# Designing a minibinder against a DUF2815 protein

Our target is a DUF2815 domain-containing protein from Bradyrhizobium, or possibly one domain of it: MAEKVTIILPAGIAVWPKLDQVDAYQPTDKKGRPSGAAKRRFITRVKYNDEDRRKVDDFLKQCLKNFNLEGGKLPWKKDKKTGELTLEATSGEKYPPPVFDAKNRKVPAKVIIGGGSTIKLDVTVNPYTGFGGGINLYINSVQLLDLKQRDGNRFEETEGFTCGDDDEEEADDSSTSRRVAVRSASPPPVHFVELKLPEPD

Our starting binder has 77 residues: DELARILRLIERRSGRRRPRRAFRRAYRRARRIIRRGRGYDLSRFVRRLARRYPGVSDSDLFELQVLIFRERLRRRR

The site combines target strands (Val5 to Ile8, Lys120, Asp122), loops (Glu3, Leu9 to Ala11) and a helical face running from Asp52 to Asn66. The binder meets it mainly with its fourth helix. All structures and binding effects here are computed estimates, untested by experiment.

## G37K+F62M+Q65R

Can you tell me whether G37K+F62M+Q65R improves predicted affinity?

Result: No, predicted affinity drops sharply. In the starting binder, Phe62 nestles among the target's Ile7, Leu9, Pro10, Lys55, Val56 and Phe59, while Gln65 hydrogen-bonds to the target's Ile8 backbone. Loop residue Gly37 only grazes the target. The candidate has no reliable placement, so we can only suspect the lost ring or hydrogen bond.

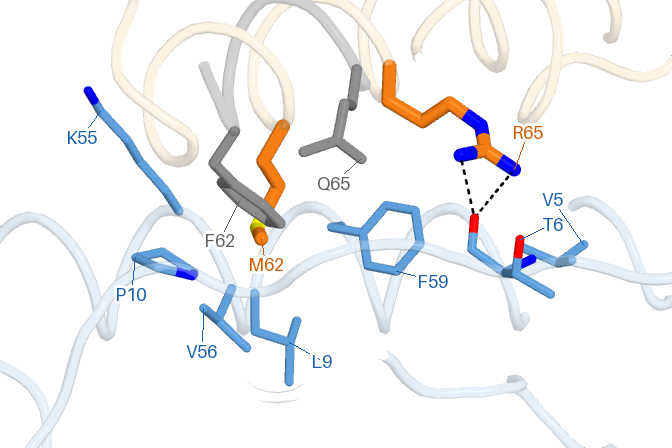
F62M and Q65R near the target's Leu9, Pro10 and Phe59, with old side chains gray, new ones orange and target residues blue. Here and below, any dashes link polar atoms that lie close in one sampled model; the description keeps to bonds found in a majority of the models.

## G37A+F62W+R76K

If we make G37A+F62W+R76K, do we lose affinity?

Result: No, modelled affinity is roughly kept. The binder's Trp62 reaches the same pocket residues as phenylalanine, suggesting room for a larger ring. Ala37 makes no lasting contact, and Lys76 gives up arginine's salt bridge to the target's Glu3. The binder also loses Ser59's hydrogen bonds but gains others to the target's Thr6, perhaps compensating. We keep the starting binder.

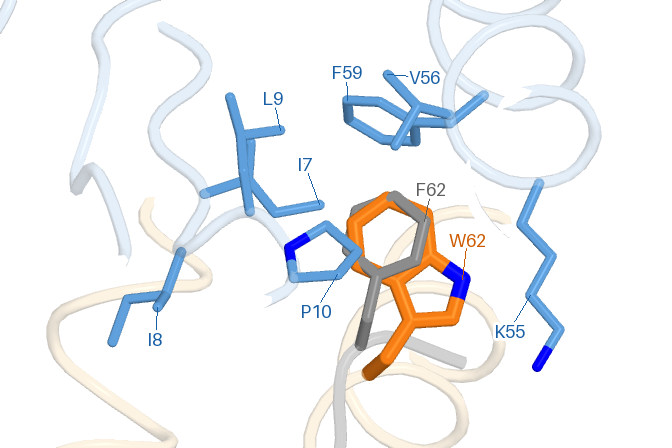
F62W among the target's Ile7, Leu9, Val56 and Phe59.

## D58E+F62E

Is D58E+F62E a good or bad idea for binding?

Result: A bad idea; predicted binding plunges. The binder's Asp58 normally pairs with the target's Lys120. Glutamate preserves that charge, but at position 62 it would bury a charge among mostly nonpolar side chains. That is the likelier cost, though no dependable complex emerges.

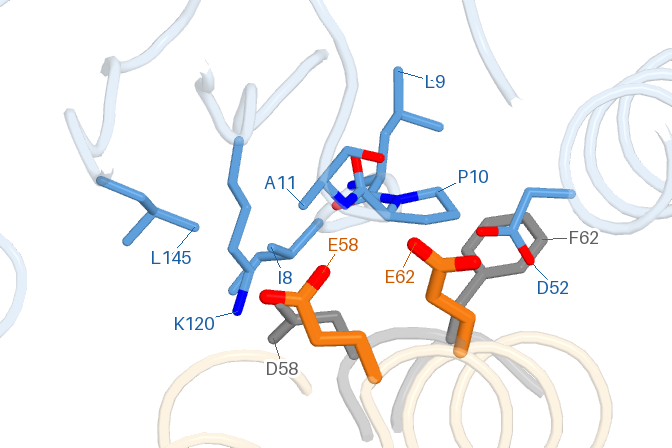
F62E and D58E, overlaid on the earlier pose, near the target's Leu9, Pro10 and Lys120.

## S43A+R47L+F62N

Does S43A+R47L+F62N improve affinity?

Result: No, computed affinity drops steeply. Ser43 and Arg47, on the binder's third helix, only brush the target beforehand. The new pose is uncertain, but suspicion falls on Asn62, a small polar substitute for a well-packed ring.

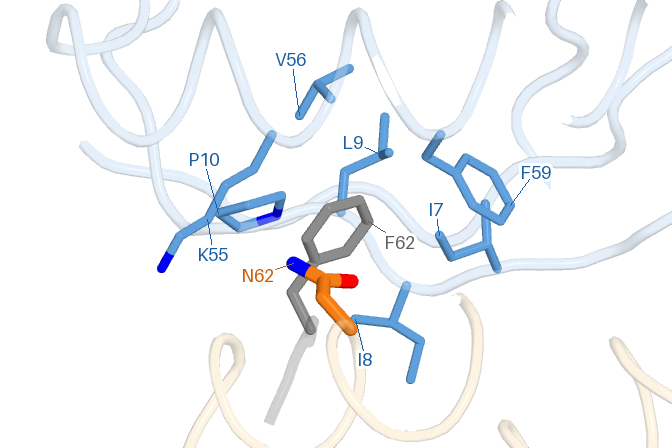
F62N beside the target's Ile7, Leu9 and Phe59.

## R70M+R76E

Does R70M+R76E cost us affinity?

Result: Yes, predicted affinity falls. On the binder's fourth helix, Met70 gains packing against the target's Gln62, where arginine has no stable contact. But Glu76 turns the salt bridge with the target's Glu3 into a meeting of negative charges. Since the lysine candidate tolerates losing that bridge, repulsion is the more plausible explanation.

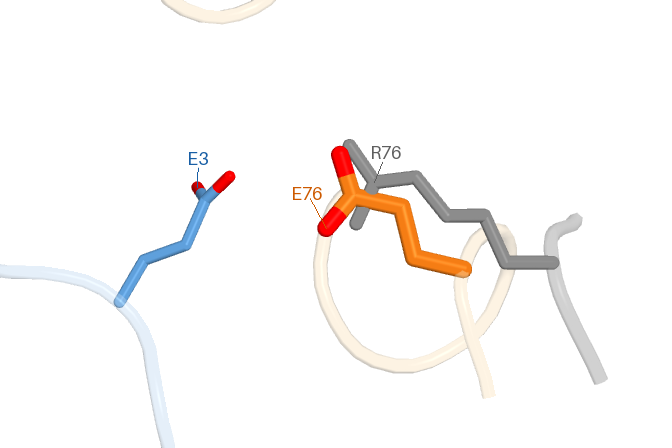
R76E by the target's Glu3, with the old binder overlaid on the new pose.

## D58E+F62V+R76F

What about D58E+F62V+R76F: good for binding, or bad?

Result: Bad; modelled binding falls a long way, leaving no trustworthy pose. The binder's Val62 is hydrophobic but probably too small for the pocket. Phe76 cannot pair with the target's Glu3, and Glu58 lengthens the partner of the target's Lys120, so the blame may be shared.

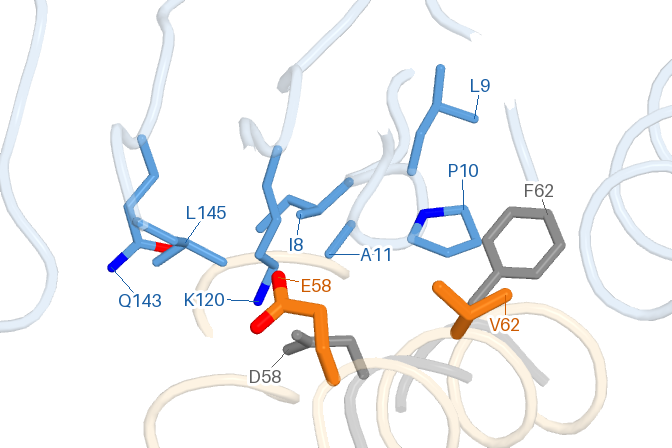
F62V and D58E, overlaid on the earlier pose, near the target's Pro10, Ala11 and Lys120.

## S43R+E63D

Would you expect S43R+E63D to improve affinity?

Result: Yes, predicted affinity improves. Where the binder's Ser43 scarcely reaches the target, Arg43 hydrogen-bonds to its Thr6, rests against Ile8 and forms a salt bridge with Asp122. The binder's shorter Asp63 keeps glutamate's bridge to the target's Lys55 without crowding its negative Glu51. Either mutation could help, and both enter the working design.

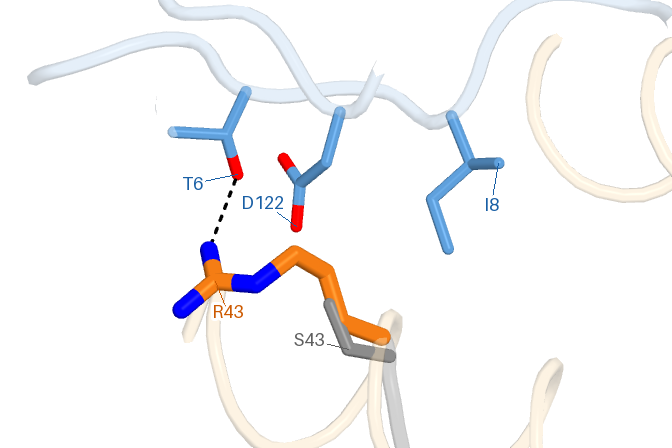
S43R with the target's Thr6, Ile8 and Asp122.

## G39Q+E71A

If we introduce G39Q+E71A, does affinity suffer?

Result: No, computed affinity holds. Gly39, in the binder's third helix, just skims the target's Thr6; Gln39 instead packs against its Glu3 and makes a hydrogen bond involving backbone. Binder position 71 has no lasting contact either way. The added contacts bring no evident gain, and the working design stands.

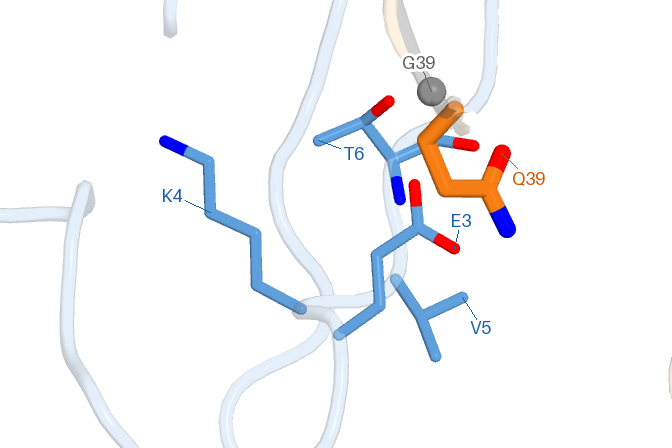
G39Q alongside the target's Glu3 to Thr6.

## P19D+V46L+D58S

Is P19D+V46L+D58S a good move or a bad one?

Result: A good one; predicted affinity rises. The binder's Ser58 gives up aspartate's salt bridge with the target's Lys120 but still fits against Pro10, Ala11 and Lys120, and now hydrogen-bonds to the Ala11 backbone. Binder loop position 19 stays off the interface, and Leu46, like valine, only grazes the target's Ile8. The hydrogen bond is an attractive explanation, but is never tested alone. All three mutations carry forward.

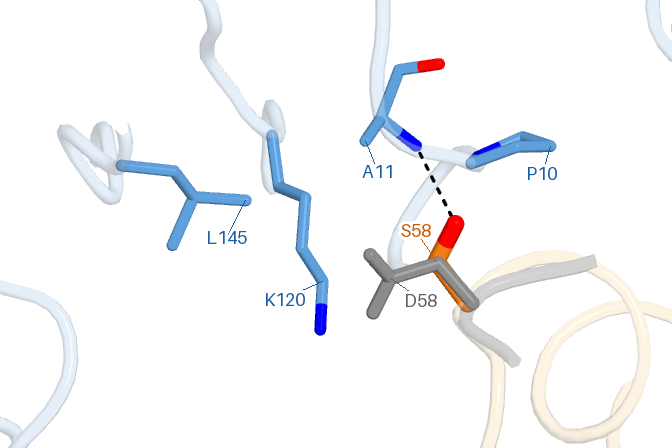
D58S beside the target's Pro10, Ala11 and Lys120.

## S58L+S59K+R76N

Can S58L+S59K+R76N improve affinity?

Result: No, modelled affinity drops heavily, and the binder's position becomes uncertain. Leu58 cannot make serine's side-chain hydrogen bond. Lys59 replaces a serine bonded to the target's Asp52 and Lys55, potentially bringing like charges together. Asn76 lacks the charge to pair with the target's Glu3. We cannot separate these effects.

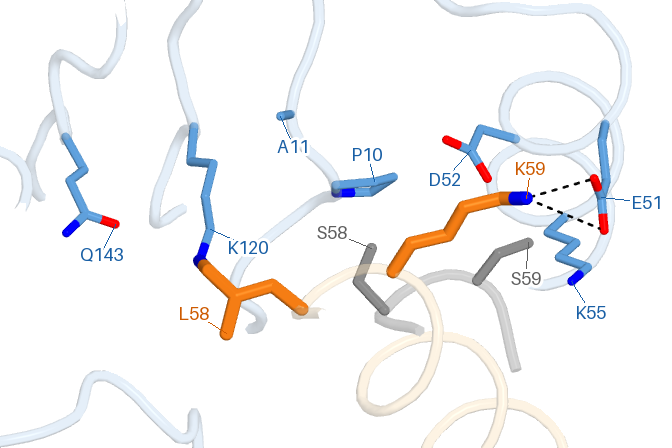
S58L and S59K near the target's Ala11, Asp52 and Lys55.

## F62R+D63P+F69M

Do we lose affinity with F62R+D63P+F69M?

Result: Yes, predicted affinity collapses, with no credible pose. The binder's Arg62 would put charge into the pocket, while Pro63 removes the bridge to the target's Lys55 and may kink the helix. Met69 replaces a ring that lies against the target's Val5, Phe59 and Cys63. Any of these could hurt.

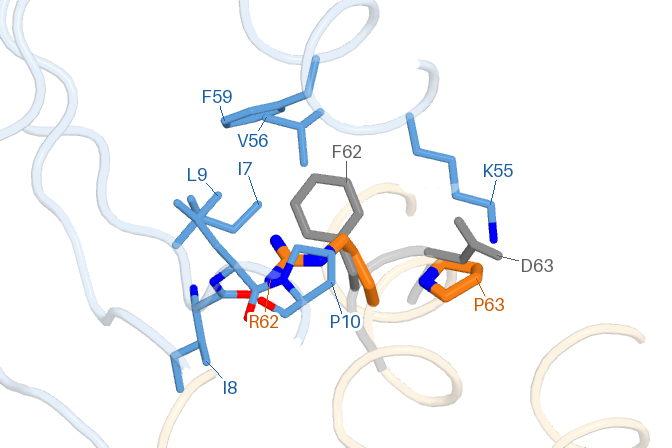
F62R and D63P, overlaid on the earlier pose, near the target's Ile7, Lys55 and Phe59.

## S59D+F62Y+D63A

Is S59D+F62Y+D63A wise or unwise for binding?

Result: Unwise; computed binding is far weaker. With no reliable complex, we reason from the old contacts. The binder's Asp59 could repel the target's Asp52, Ala63 forfeits the bridge to its Lys55, and Tyr62 brings a hydroxyl into largely nonpolar surroundings.

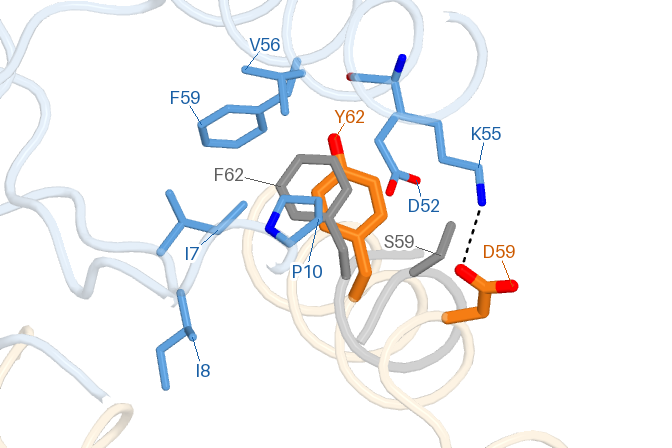
F62Y and S59D near the target's Asp52, Lys55 and Phe59.

## A50V+R70M

Will A50V+R70M raise affinity?

Result: No, predicted affinity is steady. Position 50, in the binder's third helix, stays clear of the target, and Met70 again adds packing on the target's Gln62. This supports Glu76 as the trouble in R70M+R76E. Neither mutation is retained.

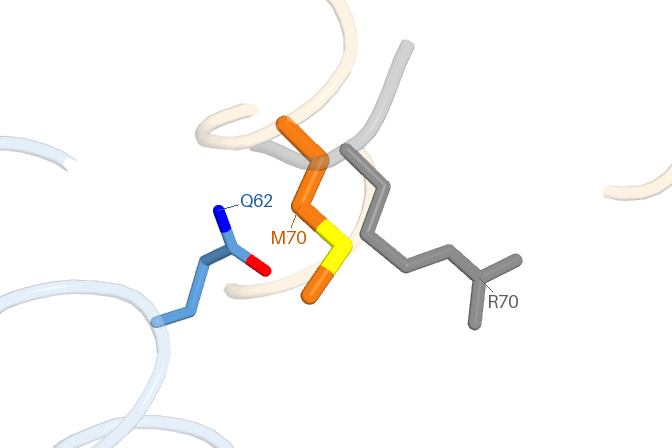
R70M next to the target's Gln62.

## S58E+F62Y

If we make S58E+F62Y, do we give up affinity?

Result: Yes, modelled affinity falls sharply, again without a dependable pose. The binder's Glu58 may be too long for serine's niche by the target's Ala11, and Tyr62 may bury its hydroxyl unpaired. Each appears only in combinations that fare badly, so neither can be singled out.

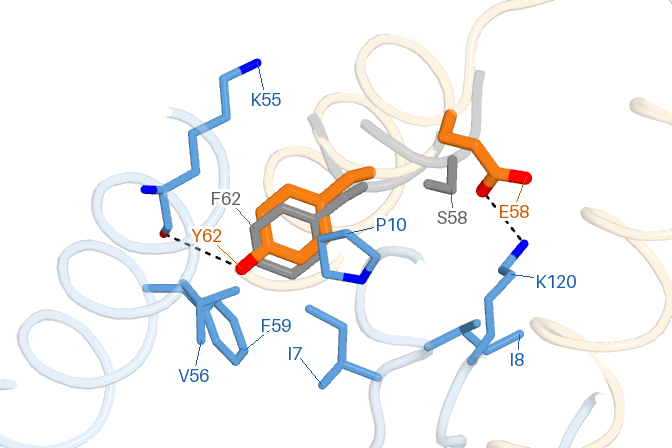
F62Y and S58E near the target's Pro10, Phe59 and Lys120.

## R52A+R77Q

How about R52A+R77Q: helpful or harmful?

Result: Neither, really; predicted binding holds steady, although the pose shifts. Binder positions 52, in the third helix, and 77, at the chain's end, make no lasting target contact before or after. The contacts do not explain the shift, and the working design is unchanged.

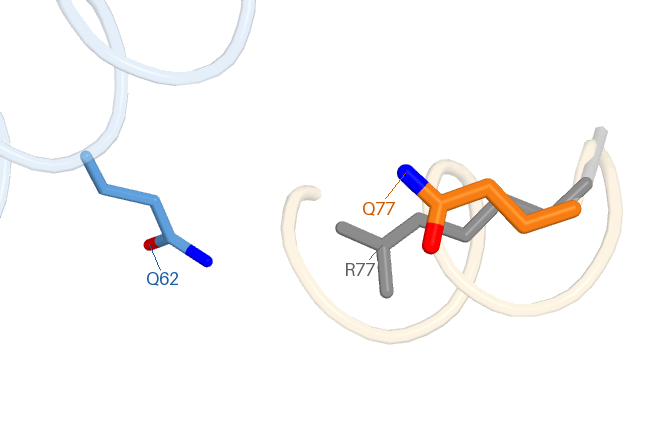
R77Q shown with the target's Gln62.

## What does this target want?

The best design carries P19D+S43R+V46L+D58S+E63D and is predicted to bind far better than the start: DELARILRLIERRSGRRRDRRAFRRAYRRARRIIRRGRGYDLRRFLRRLARRYPGVSSSDLFDLQVLIFRERLRRRR

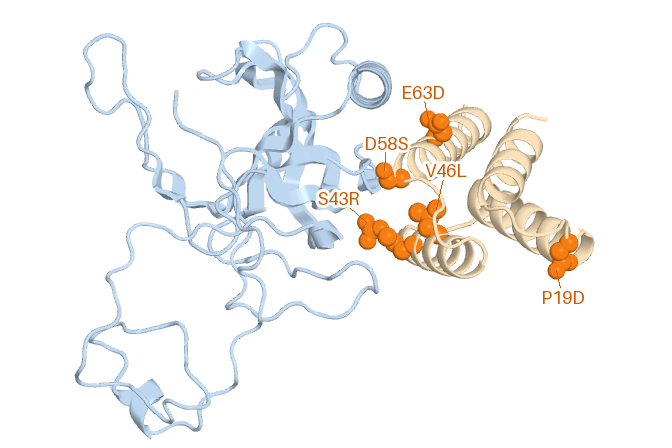
The final complex, with the target pale blue, the binder pale orange and side chains that differ from the start as orange spheres.

The predictions favor a large, hydrophobic ring at binder position 62: phenylalanine, with tryptophan tolerated in one combination. Every candidate with another residue there, even tyrosine, fares much worse, though each carries other mutations. The binder's Val66, Phe69 and Leu73 extend the packing, and Gln65 bonds to the target's Ile8 backbone, but none is tested alone.

Around this core, the predictions favor small hydrogen-bonding serines at binder positions 58 and 59, aspartate at 63 for the target's Lys55, and arginine at 43 for its Thr6 and Asp122. Binder position 76 accepts arginine or lysine beside the target's Glu3. They argue against a negative charge at 76, longer side chains at 58, charge at 59, and small or charged residues at 62.